Engineer: What is the target?

Analyst: Profilin, an actin-binding protein, from Auxenochlorella protothecoides.

Engineer: The binder is a nanobody, and both chains are numbered sequentially, without antibody numbering.

Target: MTTPRVTGREDISAAVKSTWQDASRVLIFTNSKVVHSTFETTEAERAALTTVFADRETALKQGLVLGGRRYEVHRFHPPLVYGRTMDGDAETSTGIAILKVDSGKYGSPTYALITYEMPNVSARMVQMLADFGKTCLEG

Starting nanobody: QVQLVESGGGLVQAGGSLRLSCAASGFTFPIKAMAWYRQAPGKEREWVAAIYFATGRIKYADSVKGRFTISRDNAKNTVYLQMNSLKPEDTAVYYCYVLSRDEYWGQGTQVTVSA

Computed backbone of the complex, before any changes:
């Protein structure tokens, strides 16, 4: 018989559930840990995701790779980088956005990533991600 | 230059009908989907209907299903929204949306449904 553990992920889990009902995936992580994730990720995958913040040319060339699927970067506006899959038709096209929070309460930096599908659009989802960073992640 | 030209909005009594259209032009990357969204005062913009160009598949929000019909002129990048059995809660600015390489929005057309 094991006692349930309470972690920092439980503190953010309610905010994620109330905010991201329309996201298909949510990942919140620092350089050293996963703060919250709705899917499995590897350390190598998470490290690669952060390289898009190095500069615009790197972001455009590499894209964002999640679960072996490449997303083309269309907007490089740190602290936000976002784009879409371009392989396939519009019904299967998925949006992705990642936010870097320089001074986060879970670590500095903290990254928050979402994916979303139509009818959810970047204008709404990216603004929600920026707002989520300010209200839930900044220190 | 990318252009989205919406038309067909106006004032109508509850139970009435309106037909919106959106003509898309100037796209150099193929259009993948067109859709309608709407925004009532003080509310978030919400999806209404979409048509996916590759498959021809059509989807509707539950709130309009059975009353609204999205259609496409096969020869043009023009979509229509036939709105029947209109209700006061359908009052909103209706926006044309295009998914191509990126996302594009029209300027919106006002639909007002009076009781």
């Amino acid at each position: 018989m094991t006692t349930p553990r309470v972690t920092g992920r439980e503190d953010i889990s309610a905010a994620v559930k109330s905010t991201w009902q329309d996201a298909s995936r949510v990942l919140i992580f620092t350089n050293s840990k996963v703060v919250h994730s709705t899917f499995e990720t590897t350390e190598a995958e998470r490290a690669a995701l952060t390289t898009v913040f190095a500069d615009r040319e790197t972001a455009l060339k590499q894209g964002l790779v999640l679960g072996g699927r490449r997303y083309e970067v269309h907007r490089f506006h740190p602290p936000l980088v976002y784009g879409r899959t371009m392989d396939g038709d519009a019904e299967t096209s998925t949006g992705i956005a990642i936010l870097k929070v320089d001074s986060g309460k879970y670590g500095s930096p903290t990254y928050a990533l979402i994916t979303y599908e139509m009818p959810n659009v970047s204008a709404r989802m990216v603004q929600m991600l920026a707002d989520f960073g300010k209200t839930c992640l900044e220190g | 230059q990318v252009q989205l030209v919406e038309s067909g909005g106006g004032l109508v009594q509850a139970g009435g009908s309106l037909r919106l259209s959106c003509a898309a032009s100037g796209f150099t990357f193929p259009i993948k989907a067109m859709a309608w969204y709407r925004q009532a005062p003080g509310k978030e913009r919400e999806w209404v209907a979409a048509i996916y160009f590759a498959t021809g598949r059509i989807k509707y929000a539950d709130s309009v299903k059975g009353r609204f019909t999205i259609s496409r002129d096969n020869a043009k990048n023009t979509v229509y929204l036939q709105m029947n059995s209109l209700k006061p809660e359908d009052t909103a600015v209706y926006y044309c949306y295009v998914l191509s390489r990126d996302e594009y929005w029209g300027q919106g057309t006002q639909v007002t449904v009076s009781a």

Where is the site?

Analyst: It spans profilin's strand residues Glu72, His74, Arg75 and Arg84, the loop around Glu91, and the stretch from Met118 to Arg124. All structures and binding changes here are computed predictions, not measurements.

Engineer: Each step alters the template, the best nanobody so far. Would L99V with D102M tighten or loosen the grip?

Analyst: Loosen it greatly, the prediction says. In CDR3, Leu99 lies against the target's Arg84 and Ala90, and Asp102 forms a salt bridge with its Arg75. Valine is shorter, methionine is uncharged, and no reliable pose emerges.

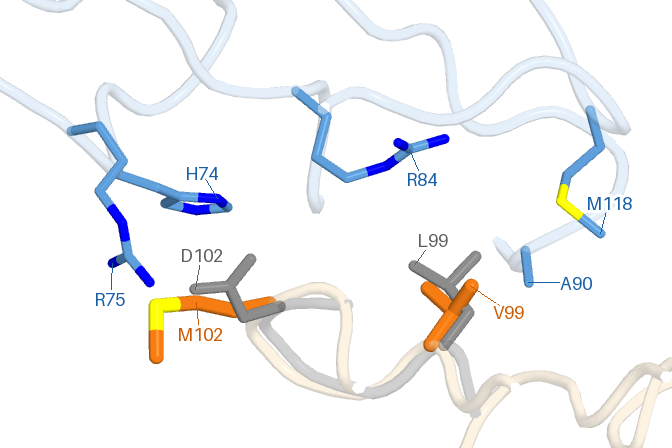
L99V and D102M near the target's Arg75, Arg84 and Ala90, with old side chains gray, new ones orange and target residues blue. Here and below, any dashes link polar atoms that lie close in one sampled model; the text follows the consensus of the predictions, so the two can differ.

Engineer: Assess whether Y97D damages binding.

Analyst: It does; predicted binding suffers. Tyr97 in CDR3 covers the target's Met118 and Val121. A small charged group probably suits that greasy patch poorly, and the pose becomes uncertain.

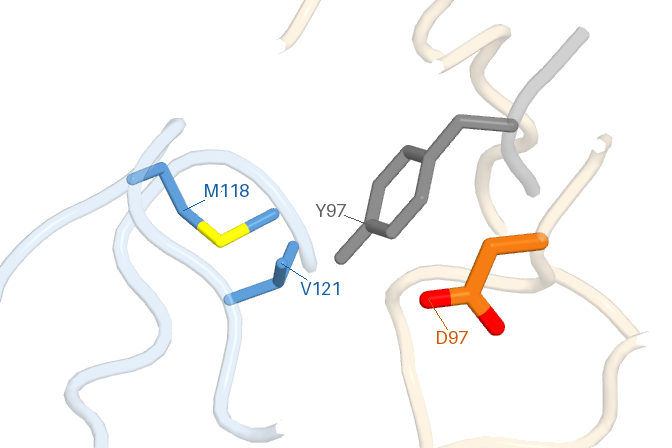
Y97D beside the target's Met118 and Val121.

Engineer: Determine whether binding rises after A35S, D102T and E103T.

Analyst: No, it is predicted to fall. Ala35 in CDR1 only grazes the target's Met118, but CDR3's Glu103 pairs with its Arg84 and hydrogen-bonds to its Ser122. Losing both CDR3 acids may explain why no pose settles.

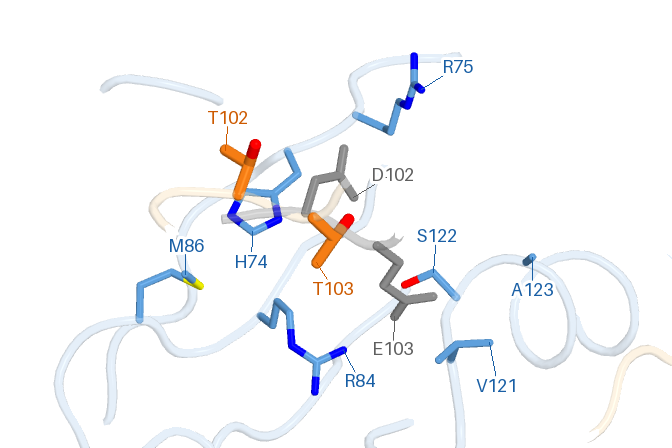
D102T and E103T near the target's Arg75, Arg84 and Ser122.

Engineer: Is F29W with E103S an upgrade?

Analyst: No, a large predicted downgrade, without a dependable pose. Phe29 in CDR1 makes no lasting contact, so I suspect Ser103, which lacks the charge to pair with the target's Arg84.

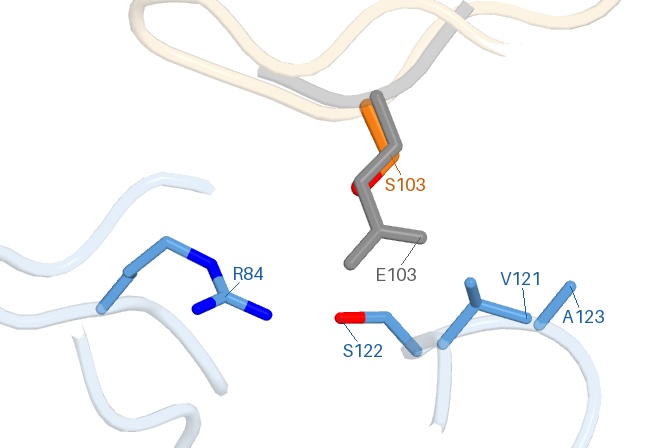
E103S near the target's Arg84 and Ser122.

Engineer: I only have budget for improvements. Does K59R with D102L qualify?

Analyst: It doesn't; predicted binding is about flat. Arg59 in CDR2 keeps lysine's salt bridge to the target's Glu91. Leu102 trades the bridge to Arg75 for packing on the target's His74, perhaps an even exchange.

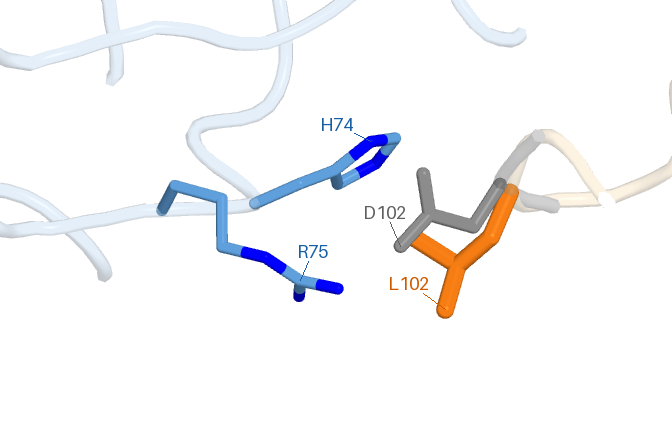
D102L beside the target's His74 and Arg75.

Engineer: Would A54K with D102L tighten or loosen the grip?

Analyst: Tighten it, as modelled, so this becomes the template. Leu102 makes the same trade, while CDR2's Lys54 rests on the target's Asp89, which alanine only brushed. The binder's Ala33 and Leu99 gain contact with Met118, though its Lys59 loses Glu91. Lysine plausibly suits that acidic loop, but its effect isn't isolated.

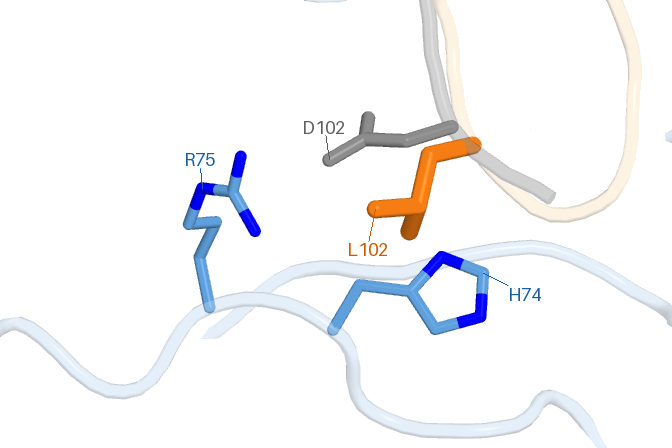
D102L next to the target's His74 and Arg75.

Engineer: Assess whether Y97Q, L99M and E103N together damage binding.

Analyst: They do; predicted binding suffers badly, and no convincing pose remains. They alter both CDR3 side chains covering the target's Met118 and remove the acid facing its Arg84, so the blame can't be divided.

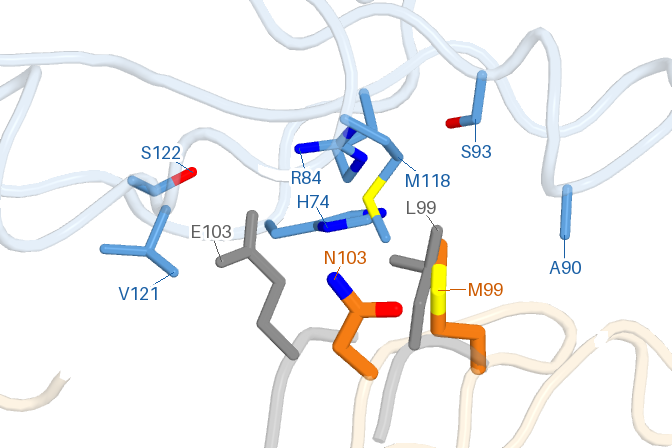
L99M and E103N near the target's Arg84, Met118 and Ser122.

Engineer: Determine whether binding rises after Y52E, T55G and L99W.

Analyst: No, it falls steeply in the prediction, leaving no clear pose. In CDR2, Tyr52 leans on the target's Ala90 and Glu91, while Thr55 skims that loop. Glu52 might repel Glu91, and bulky Trp99 might crowd the space by the target's Arg84.

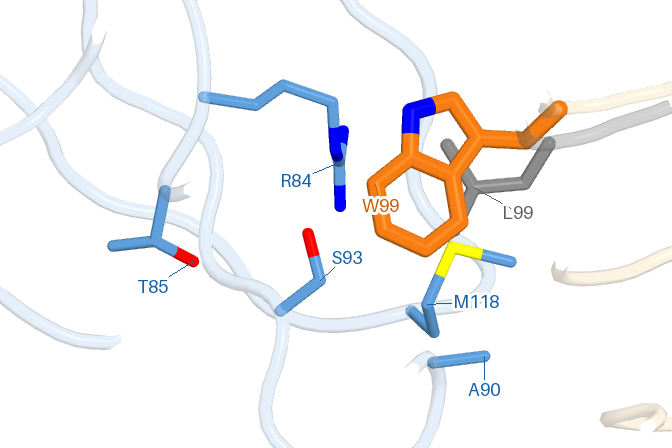
L99W among the target's Arg84, Ala90 and Met118.

Engineer: Are F53Y, T55S and L102I an upgrade?

Analyst: No, a large computed downgrade. Binder position 53 still makes no stable contact, 55 still skims the loop, and 102 still meets the target's His74. Packing on the target's Ala90, Met118 and Arg84 thins elsewhere as Lys59 regains its bridge, but the contacts don't explain so large a drop.

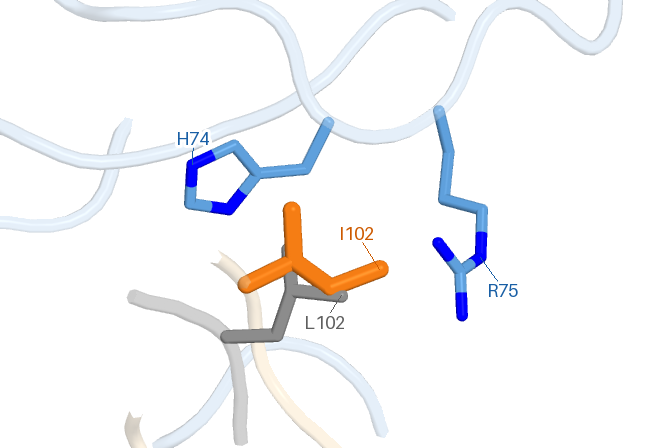
L102I beside the target's His74 and Arg75.

Engineer: Does L99P qualify for my budget?

Analyst: It qualifies; predicted binding goes up, and it joins the template. Proline keeps the target's Ala90 and Met118 but gives up Arg84. The binder's Arg101 reaches His74, Leu102's backbone hydrogen-bonds to Arg75, and Lys59 regains Glu91, though some CDR1 and CDR2 packing goes. Proline may hold CDR3 in a helpful shape.

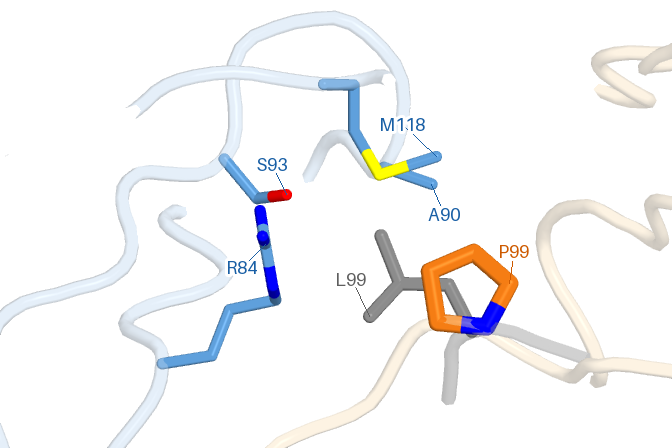
L99P near the target's Arg84, Ala90 and Met118.

Engineer: Would Y97H tighten or loosen the grip?

Analyst: Loosen it sharply, by the prediction. Histidine keeps the target's Val121 but loses Met118, and Leu102's backbone bond to Arg75 disappears. As with aspartate, a smaller, more polar side chain seems to cover this patch poorly.

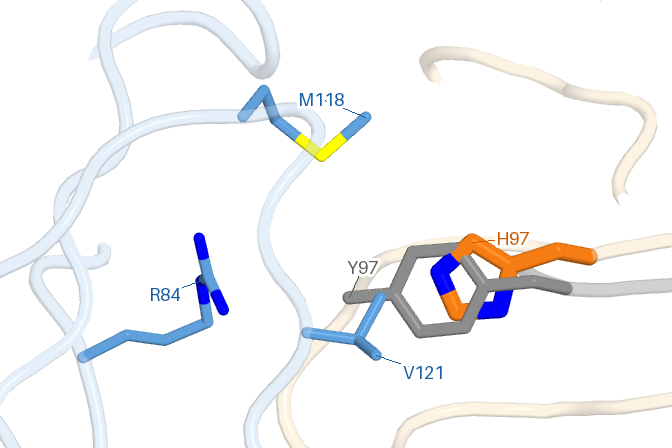
Y97H beside the target's Met118 and Val121.

Engineer: Assess whether K32D, P99L and L102D together damage binding.

Analyst: They don't; predicted binding improves, and all three enter the template. The pose shifts, with CDR1's position 32 moving from the target's Gly88 to Thr92. Leu99 packs against the target's Arg84, Thr92 and Met118, and Asp102 bonds to its His74 and Arg75. The binder's Tyr52 reaches Met118, and its Thr55 hydrogen-bonds to Glu91 as Lys59 lets go. Two changes restore starting residues, which hints at Asp32 without isolating it.

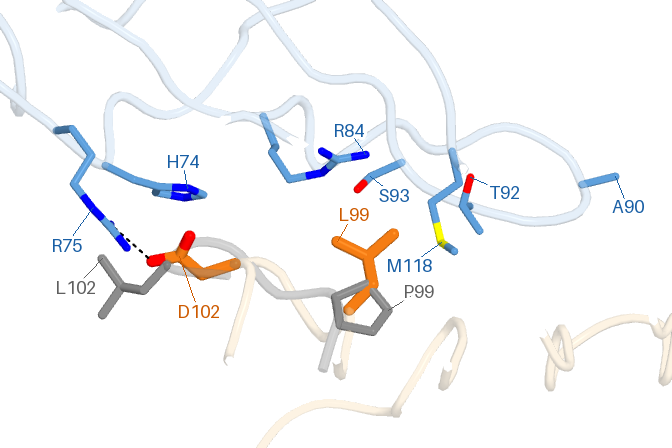
P99L and L102D near the target's His74, Arg75, Arg84 and Thr92.

Engineer: Determine whether binding rises after D32K and L99P.

Analyst: No, it is expected to fall far. The pose shifts, both residues leave the target's Thr92 and only graze Ala90, and the binder's Thr55 loses its bond to Glu91. Proline's earlier benefit apparently depends on its surroundings.

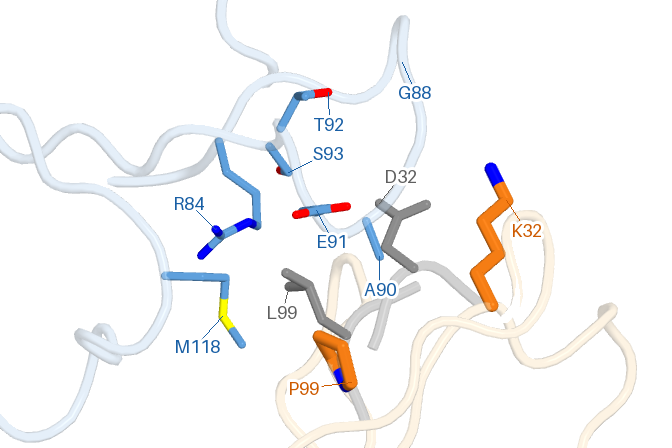
D32K and L99P near the target's Arg84, Ala90 and Thr92.

Engineer: Are T55D, L99P and D102L an upgrade?

Analyst: No, a severe predicted downgrade, with no trustworthy pose. Asp55 puts a negative charge where threonine bonded to the target's Glu91, while the CDR3 changes remove leucine's reach and the charge facing its Arg75.

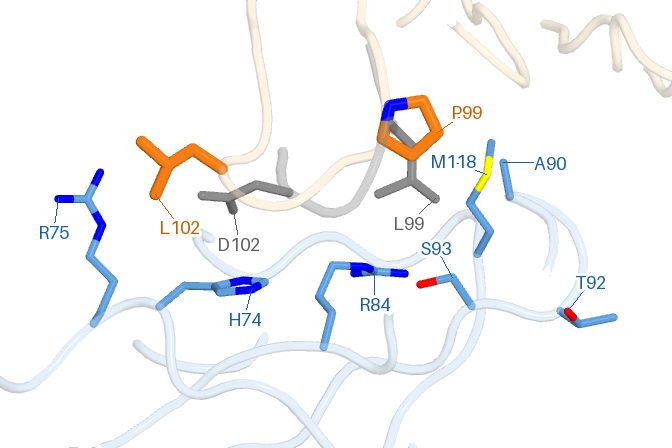
L99P and D102L near the target's Arg75, Arg84 and Thr92.

Engineer: Do T55D and L99P alone qualify for my budget?

Analyst: They don't; modelled binding goes far down. Keeping Asp102 doesn't rescue the pose. Repulsion from the target's Glu91 and lost packing on its Arg84 and Thr92 are both plausible causes.

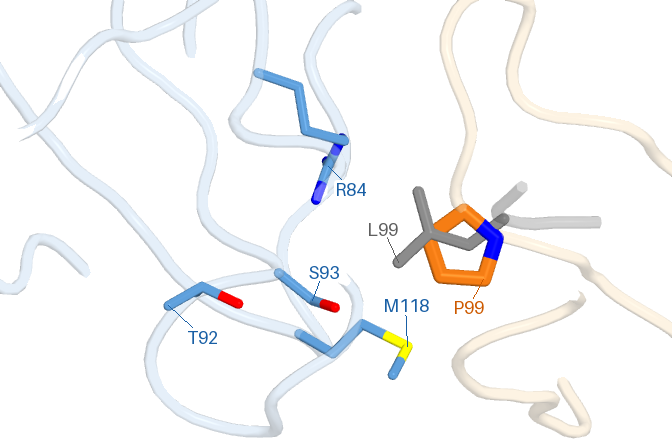
L99P near the target's Arg84, Thr92 and Met118.

Engineer: Would R57Y with E103G tighten or loosen the grip?

Analyst: Loosen it heavily, in the prediction, and the pose is unresolved. CDR2's Arg57 pairs with the target's Glu91, and Glu103 with its Arg84. Neither replacement can form a salt bridge, so either loss could matter.

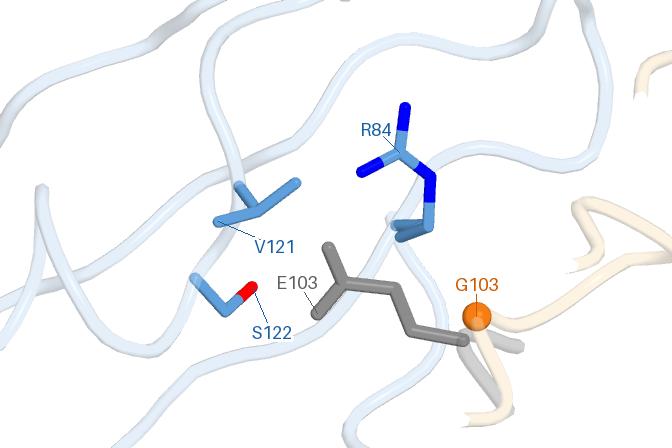
E103G laid onto the template's pose, near the target's Arg84 and Ser122.

Engineer: Assess whether D32K with D102G damages binding.

Analyst: It does; computed binding suffers greatly. Lys32 lies on the target's Met86 and Ala90 instead of Thr92, and Gly102 offers only a backbone bond to its His74, losing Arg75. In the shifted pose, the binder's Lys54 pairs with Asp89, but its Tyr52 loses Met118 and its Thr55 loses Glu91.

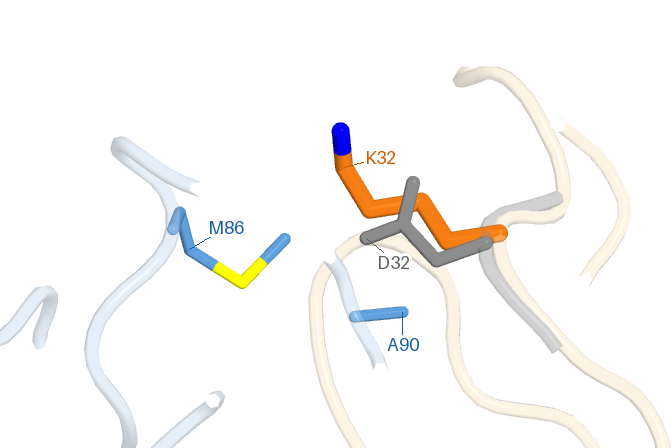
D32K near the target's Met86 and Ala90, with the old binder laid onto the new pose.

Engineer: Determine whether binding rises after D32K, T55D and L99P.

Analyst: No, the prediction has it falling steeply. Both template contacts with the target's Thr92 are disturbed. D32K with L99P already fares badly but keeps a pose; adding Asp55 leaves none credible, consistent with repulsion from the target's Glu91.

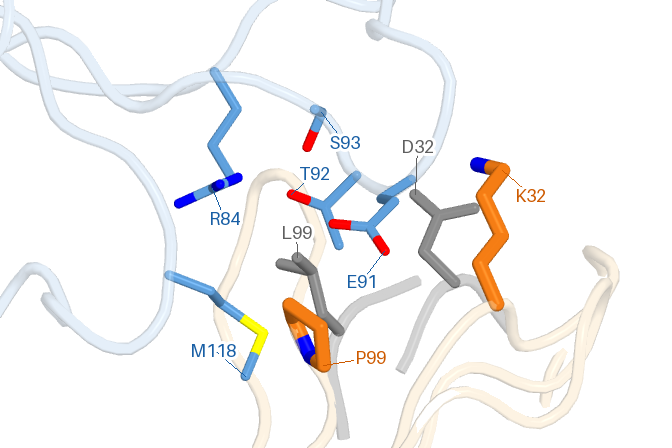
D32K and L99P laid onto the template's pose, near the target's Glu91 and Thr92.

Engineer: Which design is best overall?

Analyst: The template set by K32D, P99L and L102D. It differs from the start only by K32D and A54K, yet is predicted to bind far better, with a confidently modelled interface.

Final nanobody: QVQLVESGGGLVQAGGSLRLSCAASGFTFPIDAMAWYRQAPGKEREWVAAIYFKTGRIKYADSVKGRFTISRDNAKNTVYLQMNSLKPEDTAVYYCYVLSRDEYWGQGTQVTVSA

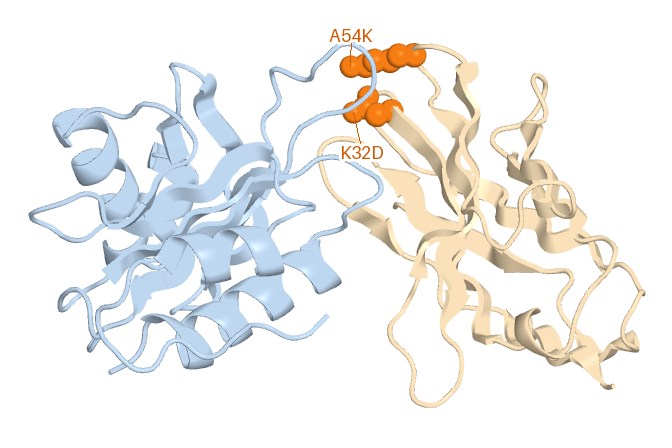
The final complex, with the target pale blue, the binder pale orange and side chains differing from the start as orange spheres.

Engineer: What does this target want from a binder?

Analyst: The predictions favor hydrophobic cover for its Met118, Pro119 and Val121, from the binder's Tyr97 and Leu99 and the framework's Tyr37, Trp47 and Trp105. They favor matched charges in CDR3: Arg101 for the target's Glu72, Asp102 for its Arg75, and Glu103 for its Arg84, with hydrogen bonds to Ser122. Around the target's Glu91 they favor Tyr52, Lys54, Thr55 and Arg57, with Asp32 against its Thr92.

Pro99 and Leu102 are accommodated in the earlier pose, so those positions depend on context. The predictions disfavor smaller polar residues at binder position 97 and, though seen only in combined changes, acids at 52 or 55, a return to Lys32, and any loss of Glu103.